Side-chain swaps in a minibinder for NusB

The starting design is a 72-residue minibinder that lays two helices against NusB, a transcription antitermination protein from Planctomycetota. All structures and binding outcomes here come from computer prediction, not experiment.

Target: MKKRSKAREVAIQMLYLKDLNPDAGPASIHAEIAKQLSNRELEQFAWILYSGVMEHRAELDEKIVQIAQNWSLARMAPTDRNVLRLGAFELIYTDTHYRIVIDEAVELARLFGNKLSGQFVNGILDKLVPAQNREASPGQADSAE

Starting binder: LKEIERELRRLRRILRKLKKKVEKLLYKVRDPASPTYGSDAVMKDANIVQAIFMVFYQQYSRLKFKYEQLLQ

Backbone model:
């Protein structure tokens, strides 16, 4: 919930840092996460998000570009493309409900960009959600994480 | 403790100004009605200001966390 939202925010800061500073090493990234989060579970959550995006970056980027039509990643604001990478990773590789993933991604896009950034991120991530996920059982819909 | 509070206020003020500038530049490049829609030069300016914002944002997030720990 609110604590996991902060962990996602920290993950975006690390993805942004790595995107613009390719020499940033995993130890410095992990240390920075620990400077901003209060417990080990949240530190691990942020690290899993960061490292998961980095592990799958080429696949995530390809899926984003296919949906974004005529928008290369290089032409996107760096914060927008990294929010998209994180959101896509969560949609594909984690059990977090898609409404939570998209809502969190829109908030992050607005935090670091503007209202148009949020609309852009929402439109792309919504098209990435598989149809079967939209029909999740009532017992799993909108559950708190 | 009062020194940390003063620095947090300073950082928030800086971040507010930078955020407004990032928002304005992103509207200039991303709004189809804008005369500079799609401009590479305006996007470059937006990215520069955003990078400066992110440096201060990281400093703010660290200090905010430290402040909250001291209040425990």
């Amino acid at each position: 919930m609110k604590k996991r939202s902060k962990a996602r925010e920290v993950a975006i800061q690390m993805l942004y840092l790595k995107d613009l500073n390719p020499d940033a090493g995993p130890a410095s990234i992990h240390a920075e996460i620990a400077k901003q989060l209060s417990n080990r579970e949240l530190e691990q959550f942020a690290w899993i998000l960061y490292s998961g995006v980095m592990e799958h970056r080429a696949e995530l980027d390809e899926k984003i570009v296919q949906i974004a039509q005529n928008w290369s990643l290089a032409r996107m604001a760096p914060t927008d493309r990294n929010v998209l990478r994180l959101g896509a990773f969560e949609l594909i590789y984690t059990d977090t409900h898609y409404r939570i993933v998209i809502d969190e991604a829109v908030e992050l896009a607005r935090l670091f960009g503007n209202k148009l950034s949020g609309q852009f991120v929402n439109g792309i991530l919504d098209k990435l959600v598989p149809a079967q996920n939209r029909e999740a059982s009532p017992g799993q819909a909108d559950s708190a994480e | 403790l009062k020194e940390i509070e003063r620095e947090l206020r300073r950082l928030r003020r800086i971040l507010r100004k930078l955020k407004k500038k990032v928002e304005k530049l992103l509207y200039k490049v991303r709004d189809p009605a804008s005369p500079t829609y799609g401009s590479d030069a305006v996007m470059k300016d937006a990215n520069i200001v955003q990078a400066i914002f992110m440096v201060f944002y990281q400093q703010y997030s660290r200090l905010k966390f430290k402040y909250e720990q001291l209040l425990q």

The binder's first helix runs past the target's R110 to L116 and reaches D80. Its second helix crosses the target's P78, T79, F112 and Y16, then continues toward E32 through S38. Every variant is made from the best design so far and compared with it, and swaps always name binder residues.

Hypothetically, would Q50S/R62D make the binder better or worse? Far worse, the prediction says, and no reliable placement on the target emerges. The binder's Q50 had hydrogen-bonded to the target's T79 and F112 backbone, while R62 formed a salt bridge with the target's E32. Serine may be too short and aspartate may repel E32, but their effects cannot be separated. The starting design stays.

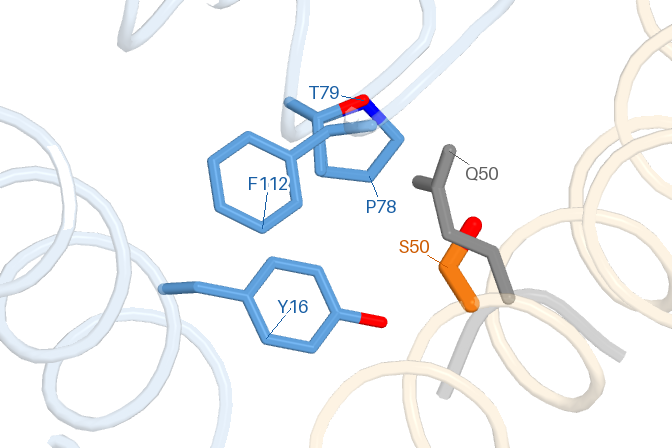
Q50S near the target's Y16, P78, T79 and F112, with the old side chain gray, the new one orange and target residues blue. These views use one predicted model apiece and draw its polar contacts as dashes; only those that persist from model to model count as bonds in the text.

Is it true or false that Q58I would cost some binding? False; it is predicted to gain. Glutamine lay against the target's E32, whereas isoleucine meets Q13 and L17, perhaps benefiting from nonpolar contact with the leucine. The binder's Q50 also gains a hydrogen bond to the target's T79 backbone. Q58I is carried forward.

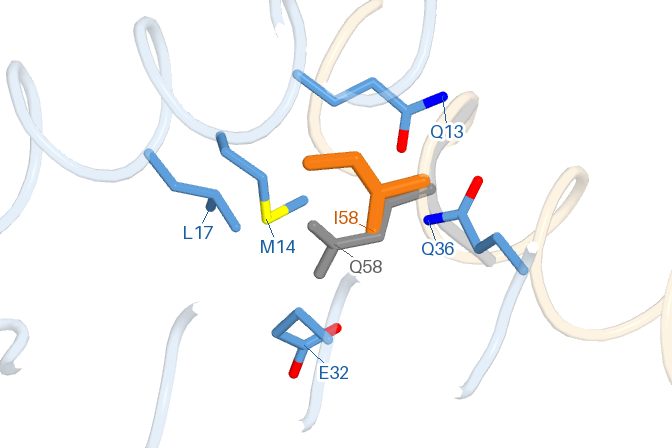
Q58I beside the target's Q13, L17 and E32.

Might the L26M/F53L variant be expected to bind more poorly? Yes, much more poorly. Methionine keeps leucine's contact with the target's G113 but loses N114, and L53 only grazes the target's F112, where phenylalanine had rested. Either loosening could be responsible, and both swaps are dropped.

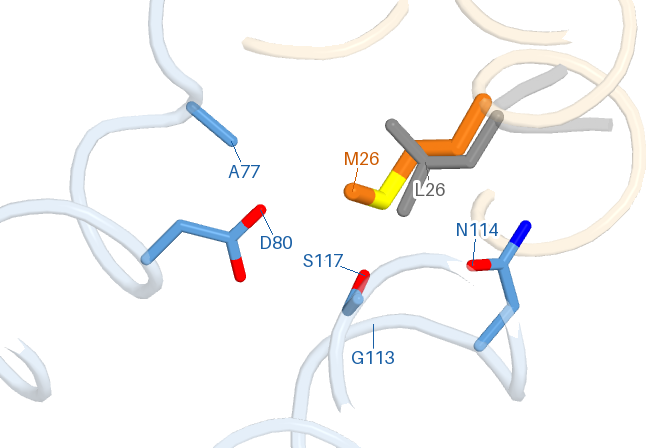
L26M near the target's G113 and N114.

Should we agree that I58T makes a better binder? No; it is predicted to bind worse. The smaller, polar threonine hydrogen-bonds to the target's Q13 but gives up L17, and the binder's Q50 loses its bond to the target's T79 backbone. In this setting the new bond apparently does not cover the losses, so isoleucine stays.

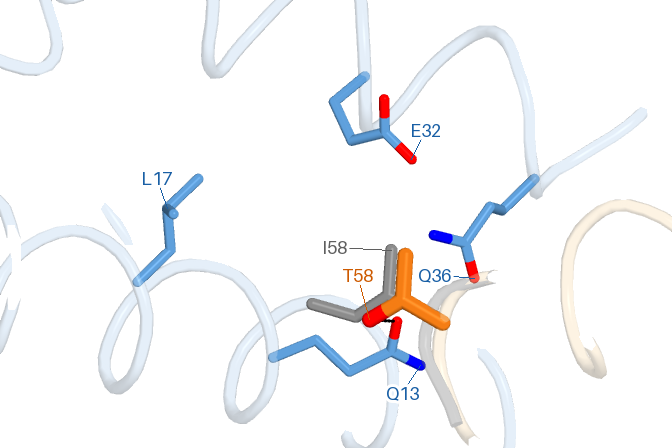
I58T with the target's Q13 and L17.

After R9K, does the binder hold on more or less avidly? Apparently neither; predicted binding is about the same. Neither side chain makes lasting contact with the target, and the positive charge is preserved. The swap is not adopted.

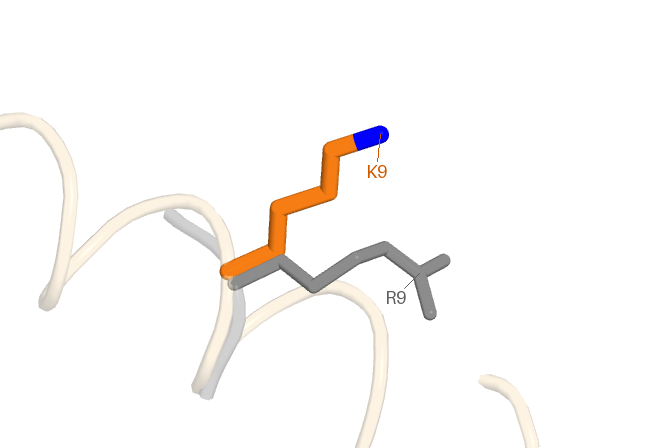
R9K, with no target residue close enough to be drawn.

Would I58R hypothetically help binding or harm it? Neither, by prediction. Arginine leaves the target's Q13 and L17 to lie against E32, whose opposite charge may offer some compensation. Contact with L17 thus seems to be only one way of serving this position. Isoleucine is kept.

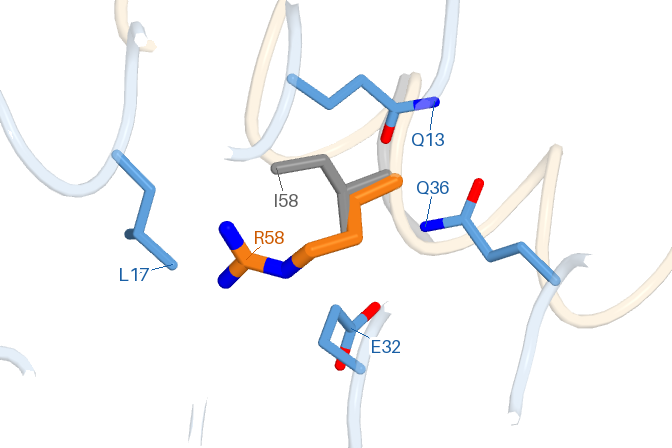
I58R among the target's Q13, L17 and E32.

True or false: would N47Q/M54H give up binding? True; the predicted loss is large, and the variant finds no convincing position. The binder's N47 had touched the target's P78, and M54 nestled against Y16 and F112. A rigid, polar histidine may suit those aromatic rings less than flexible methionine does, though N47Q could also contribute. Neither is kept.

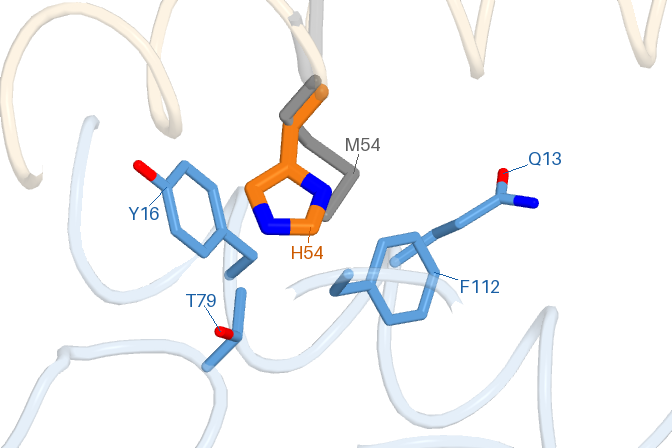
M54H near the target's Y16 and F112, with the variant overlaid on the earlier design's pose.

Should poorer binding be expected from K19F/M54Q? Yes, far poorer, again without a trustworthy bound arrangement. Phenylalanine cannot make the hydrogen bond that the binder's K19 donated to the target's R110 backbone, and glutamine brings a polar amide to the target's Y16 and F112. Either could explain the result, and the pair is discarded.

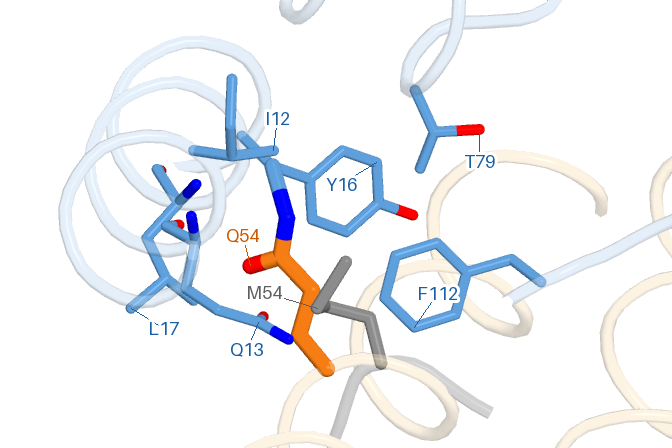
M54Q near the target's Q13, Y16 and F112.

Does the claim that M43Q improves the binder hold up? No; the two designs are predicted to be about equal. Methionine and glutamine both merely brush the target's R75 and A77, so there is probably little to gain or lose. Methionine remains.

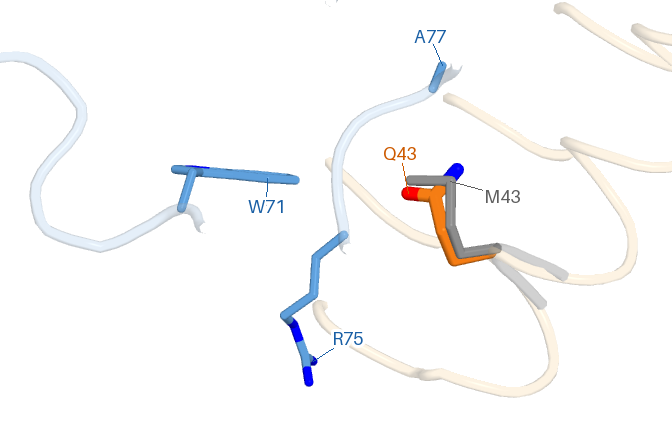
M43Q beside the target's R75 and A77.

With E23Y, is binding more avid or less? Much less, the prediction suggests. Tyrosine still leans on the target's N114, but a backbone hydrogen bond between the two residues disappears. The bulky ring may disturb the fit against this loop, although the contacts hardly explain so large a drop. E23 stays.

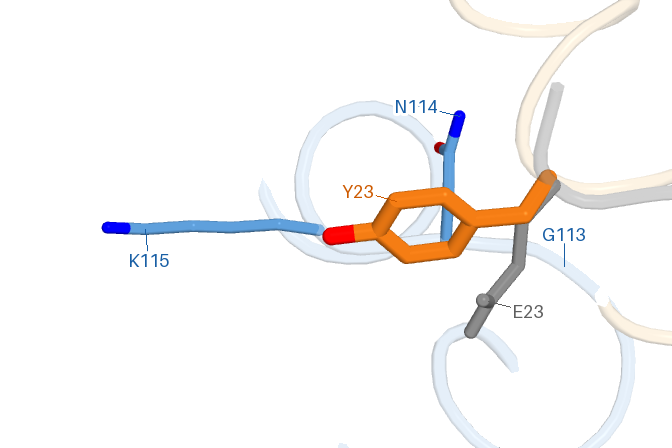
E23Y next to the target's G113, N114 and K115.

What would E23Y/Q50N do, hypothetically, to binding? Make it far worse, as modelled. Y23 now leaves the target's N114 for A77, G113 and a hydrogen bond to S117. The shorter N50 touches the target's Y16 and P78 but loses glutamine's bonds to T79 and F112. Since E23Y fares badly alone, the cost of Q50N is unclear. Both are set aside.

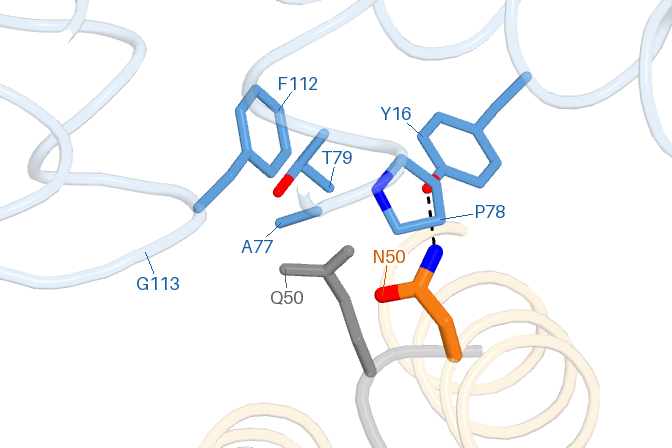
Q50N among the target's Y16, P78, T79 and F112.

Is it true that K24E/F65N sacrifices some binding? False; predicted binding improves. Position 24 has no steady target contact either way. Phenylalanine had covered the target's K35 through S38, whereas N65 hydrogen-bonds to the K35 backbone and S38 while still touching Q36. The binder's Q69 also gains a bond to S38. An amide plausibly suits this polar helix end, though K24E may share the credit. Both swaps are carried forward.

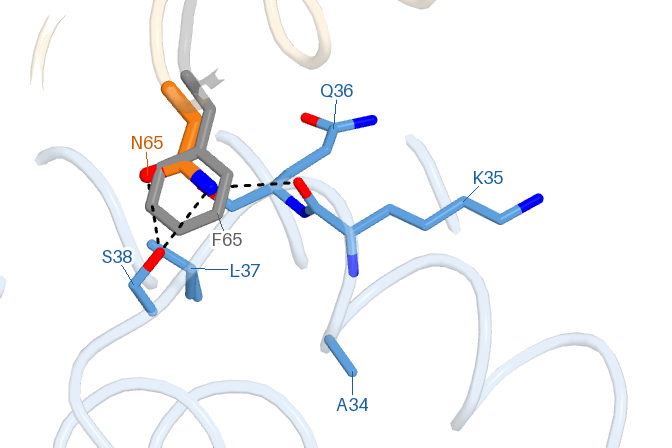
F65N beside the target's K35, Q36, L37 and S38.

Might R62H be expected to weaken binding? Yes, weaker binding is expected. Histidine stays against the target's K35 and removes the like-charge encounter there, and new hydrogen bonds form to the target's Q36. But the salt bridge to E32 is gone, and it seems to be worth more. R62 is retained.

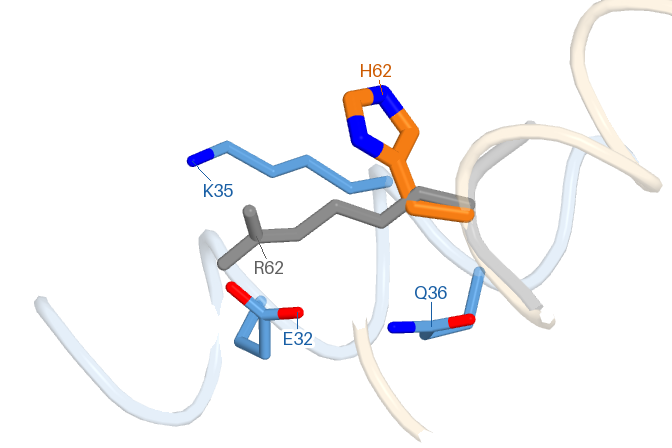
R62H with the target's E32, K35 and Q36.

Can we agree that F53R/S61M is the better binder? No; it comes out about equal in the prediction. Arginine keeps phenylalanine's contact with the target's F112 and adds hydrogen bonds to the L111 and F112 backbone. Methionine touches the target's K6 and Q36 but loses serine's bonds to K6 and Q13, while the binder's E68 gains a salt bridge to K6. Gains and losses may cancel, and the pair is not taken up.

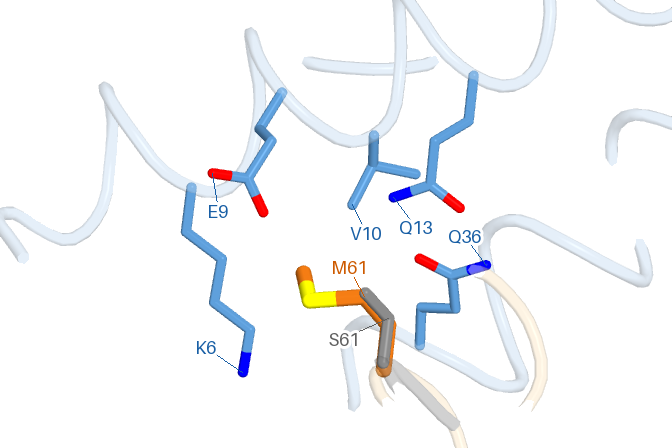
S61M near the target's K6, Q13 and Q36.

After N47D, does the binder grip more or less tightly? Neither, it seems; computed binding is similar. Aspartate is nearly the shape of asparagine and rests on the target's P78 as before, so the added charge appears tolerated. N47 stays.

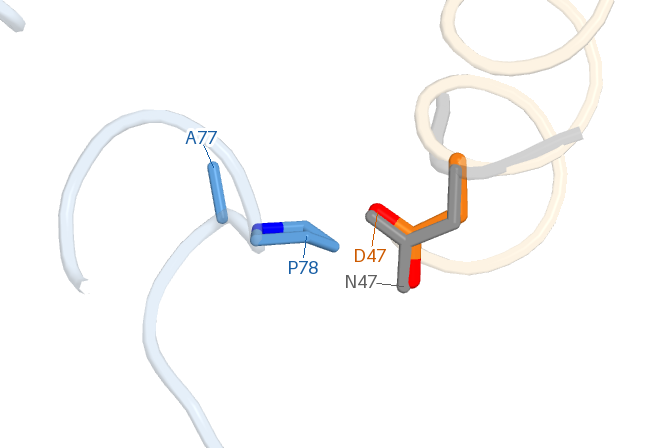
N47D beside the target's A77 and P78.

Hypothetically, is the binder better or worse off with L26Y/M54R? Far worse off, with no dependable binding geometry predicted. The binder's L26 had fitted against the target's G113 and N114, and M54 against Q13, Y16 and F112. Tyrosine may crowd the first site, and arginine may bury a charge in the second. The blame cannot be divided, and neither swap is kept.

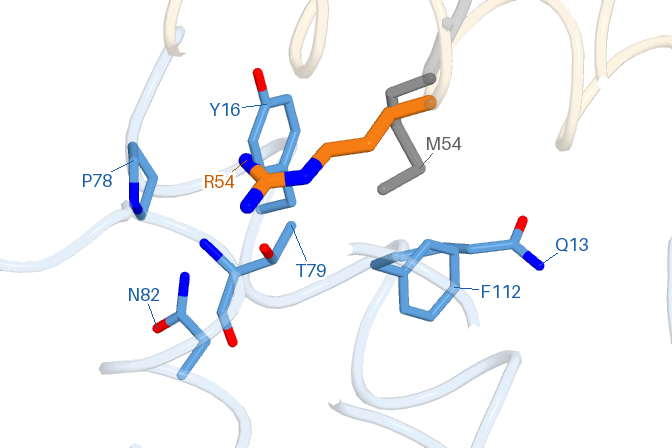
M54R near the target's Q13, Y16 and F112, with the variant superimposed on the earlier design's pose.

True or false: does R30Y cost binding? False; a gain is predicted. Arginine's salt bridge with the target's D80 gives way to a tyrosine that lies against W71, D80 and L116 and hydrogen-bonds to D80 and the A77 backbone. The binder's Y37 now meets W71 too, though a few contacts elsewhere lapse. The ring probably suits the nonpolar surface while its hydroxyl serves the polar partners. R30Y is carried forward.

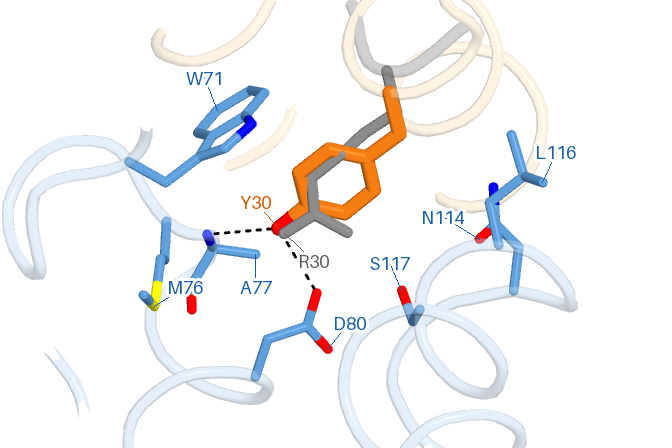
R30Y among the target's W71, A77, D80 and L116.

Might I58T, on this background, be expected to bind more poorly? No; predicted binding is similar. Threonine again trades the target's L17 for a hydrogen bond to Q13. Isoleucine had already lost its Q13 contact here, which may be why the swap costs less than before. Isoleucine stays.

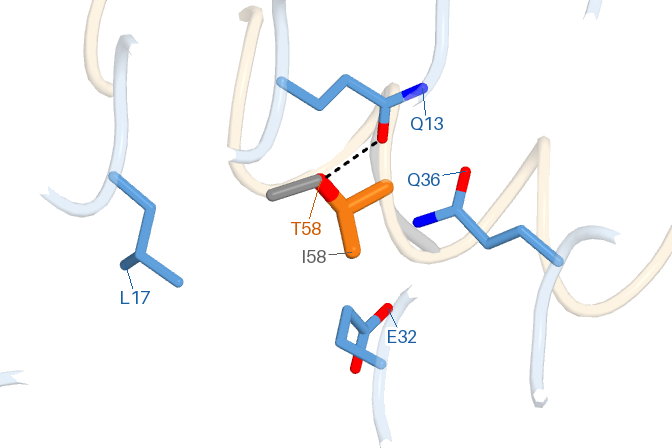
I58T near the target's Q13, L17, E32 and Q36.

The best design overall carries K24E/R30Y/Q58I/F65N. It is predicted to bind far better than the starting design, with a confidently modelled interface.

Final binder: LKEIERELRRLRRILRKLKKKVEELLYKVYDPASPTYGSDAVMKDANIVQAIFMVFYIQYSRLKNKYEQLLQ

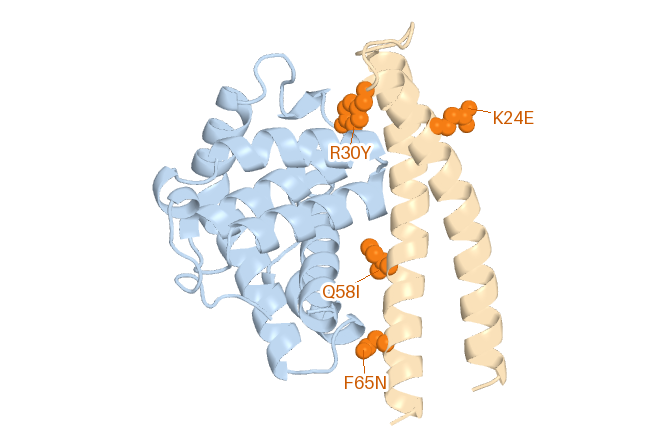
The final complex, with the target pale blue, the binder pale orange and side chains that differ from the start as orange spheres.

What does this target want from a binder? At the center, the predictions favor keeping the binder's M54 against the target's Y16 and F112, and Q50 bonding to T79 and the F112 backbone. Every variant changing either fared far worse, though always with a second swap. Along the first helix they favor tyrosine at 30, bridging the target's W71 and D80, and keeping E23 beside N114. The case for the binder's K19 and L26 rests on paired swaps.

Further along the second helix, the predictions favor arginine at 62, opposite the target's E32, and probably a small hydrogen-bonding side chain at 65 for K35 and S38. Isoleucine serves well at 58, though arginine matches it and threonine depends on the background. Positions 9, 43 and 47 tolerate the swaps tried singly, and 53 accepts arginine alongside S61M. The things to avoid are tyrosine at 23, loss of the salt bridge at 62 and, less certainly, a shorter side chain at 50 or a polar one at 54.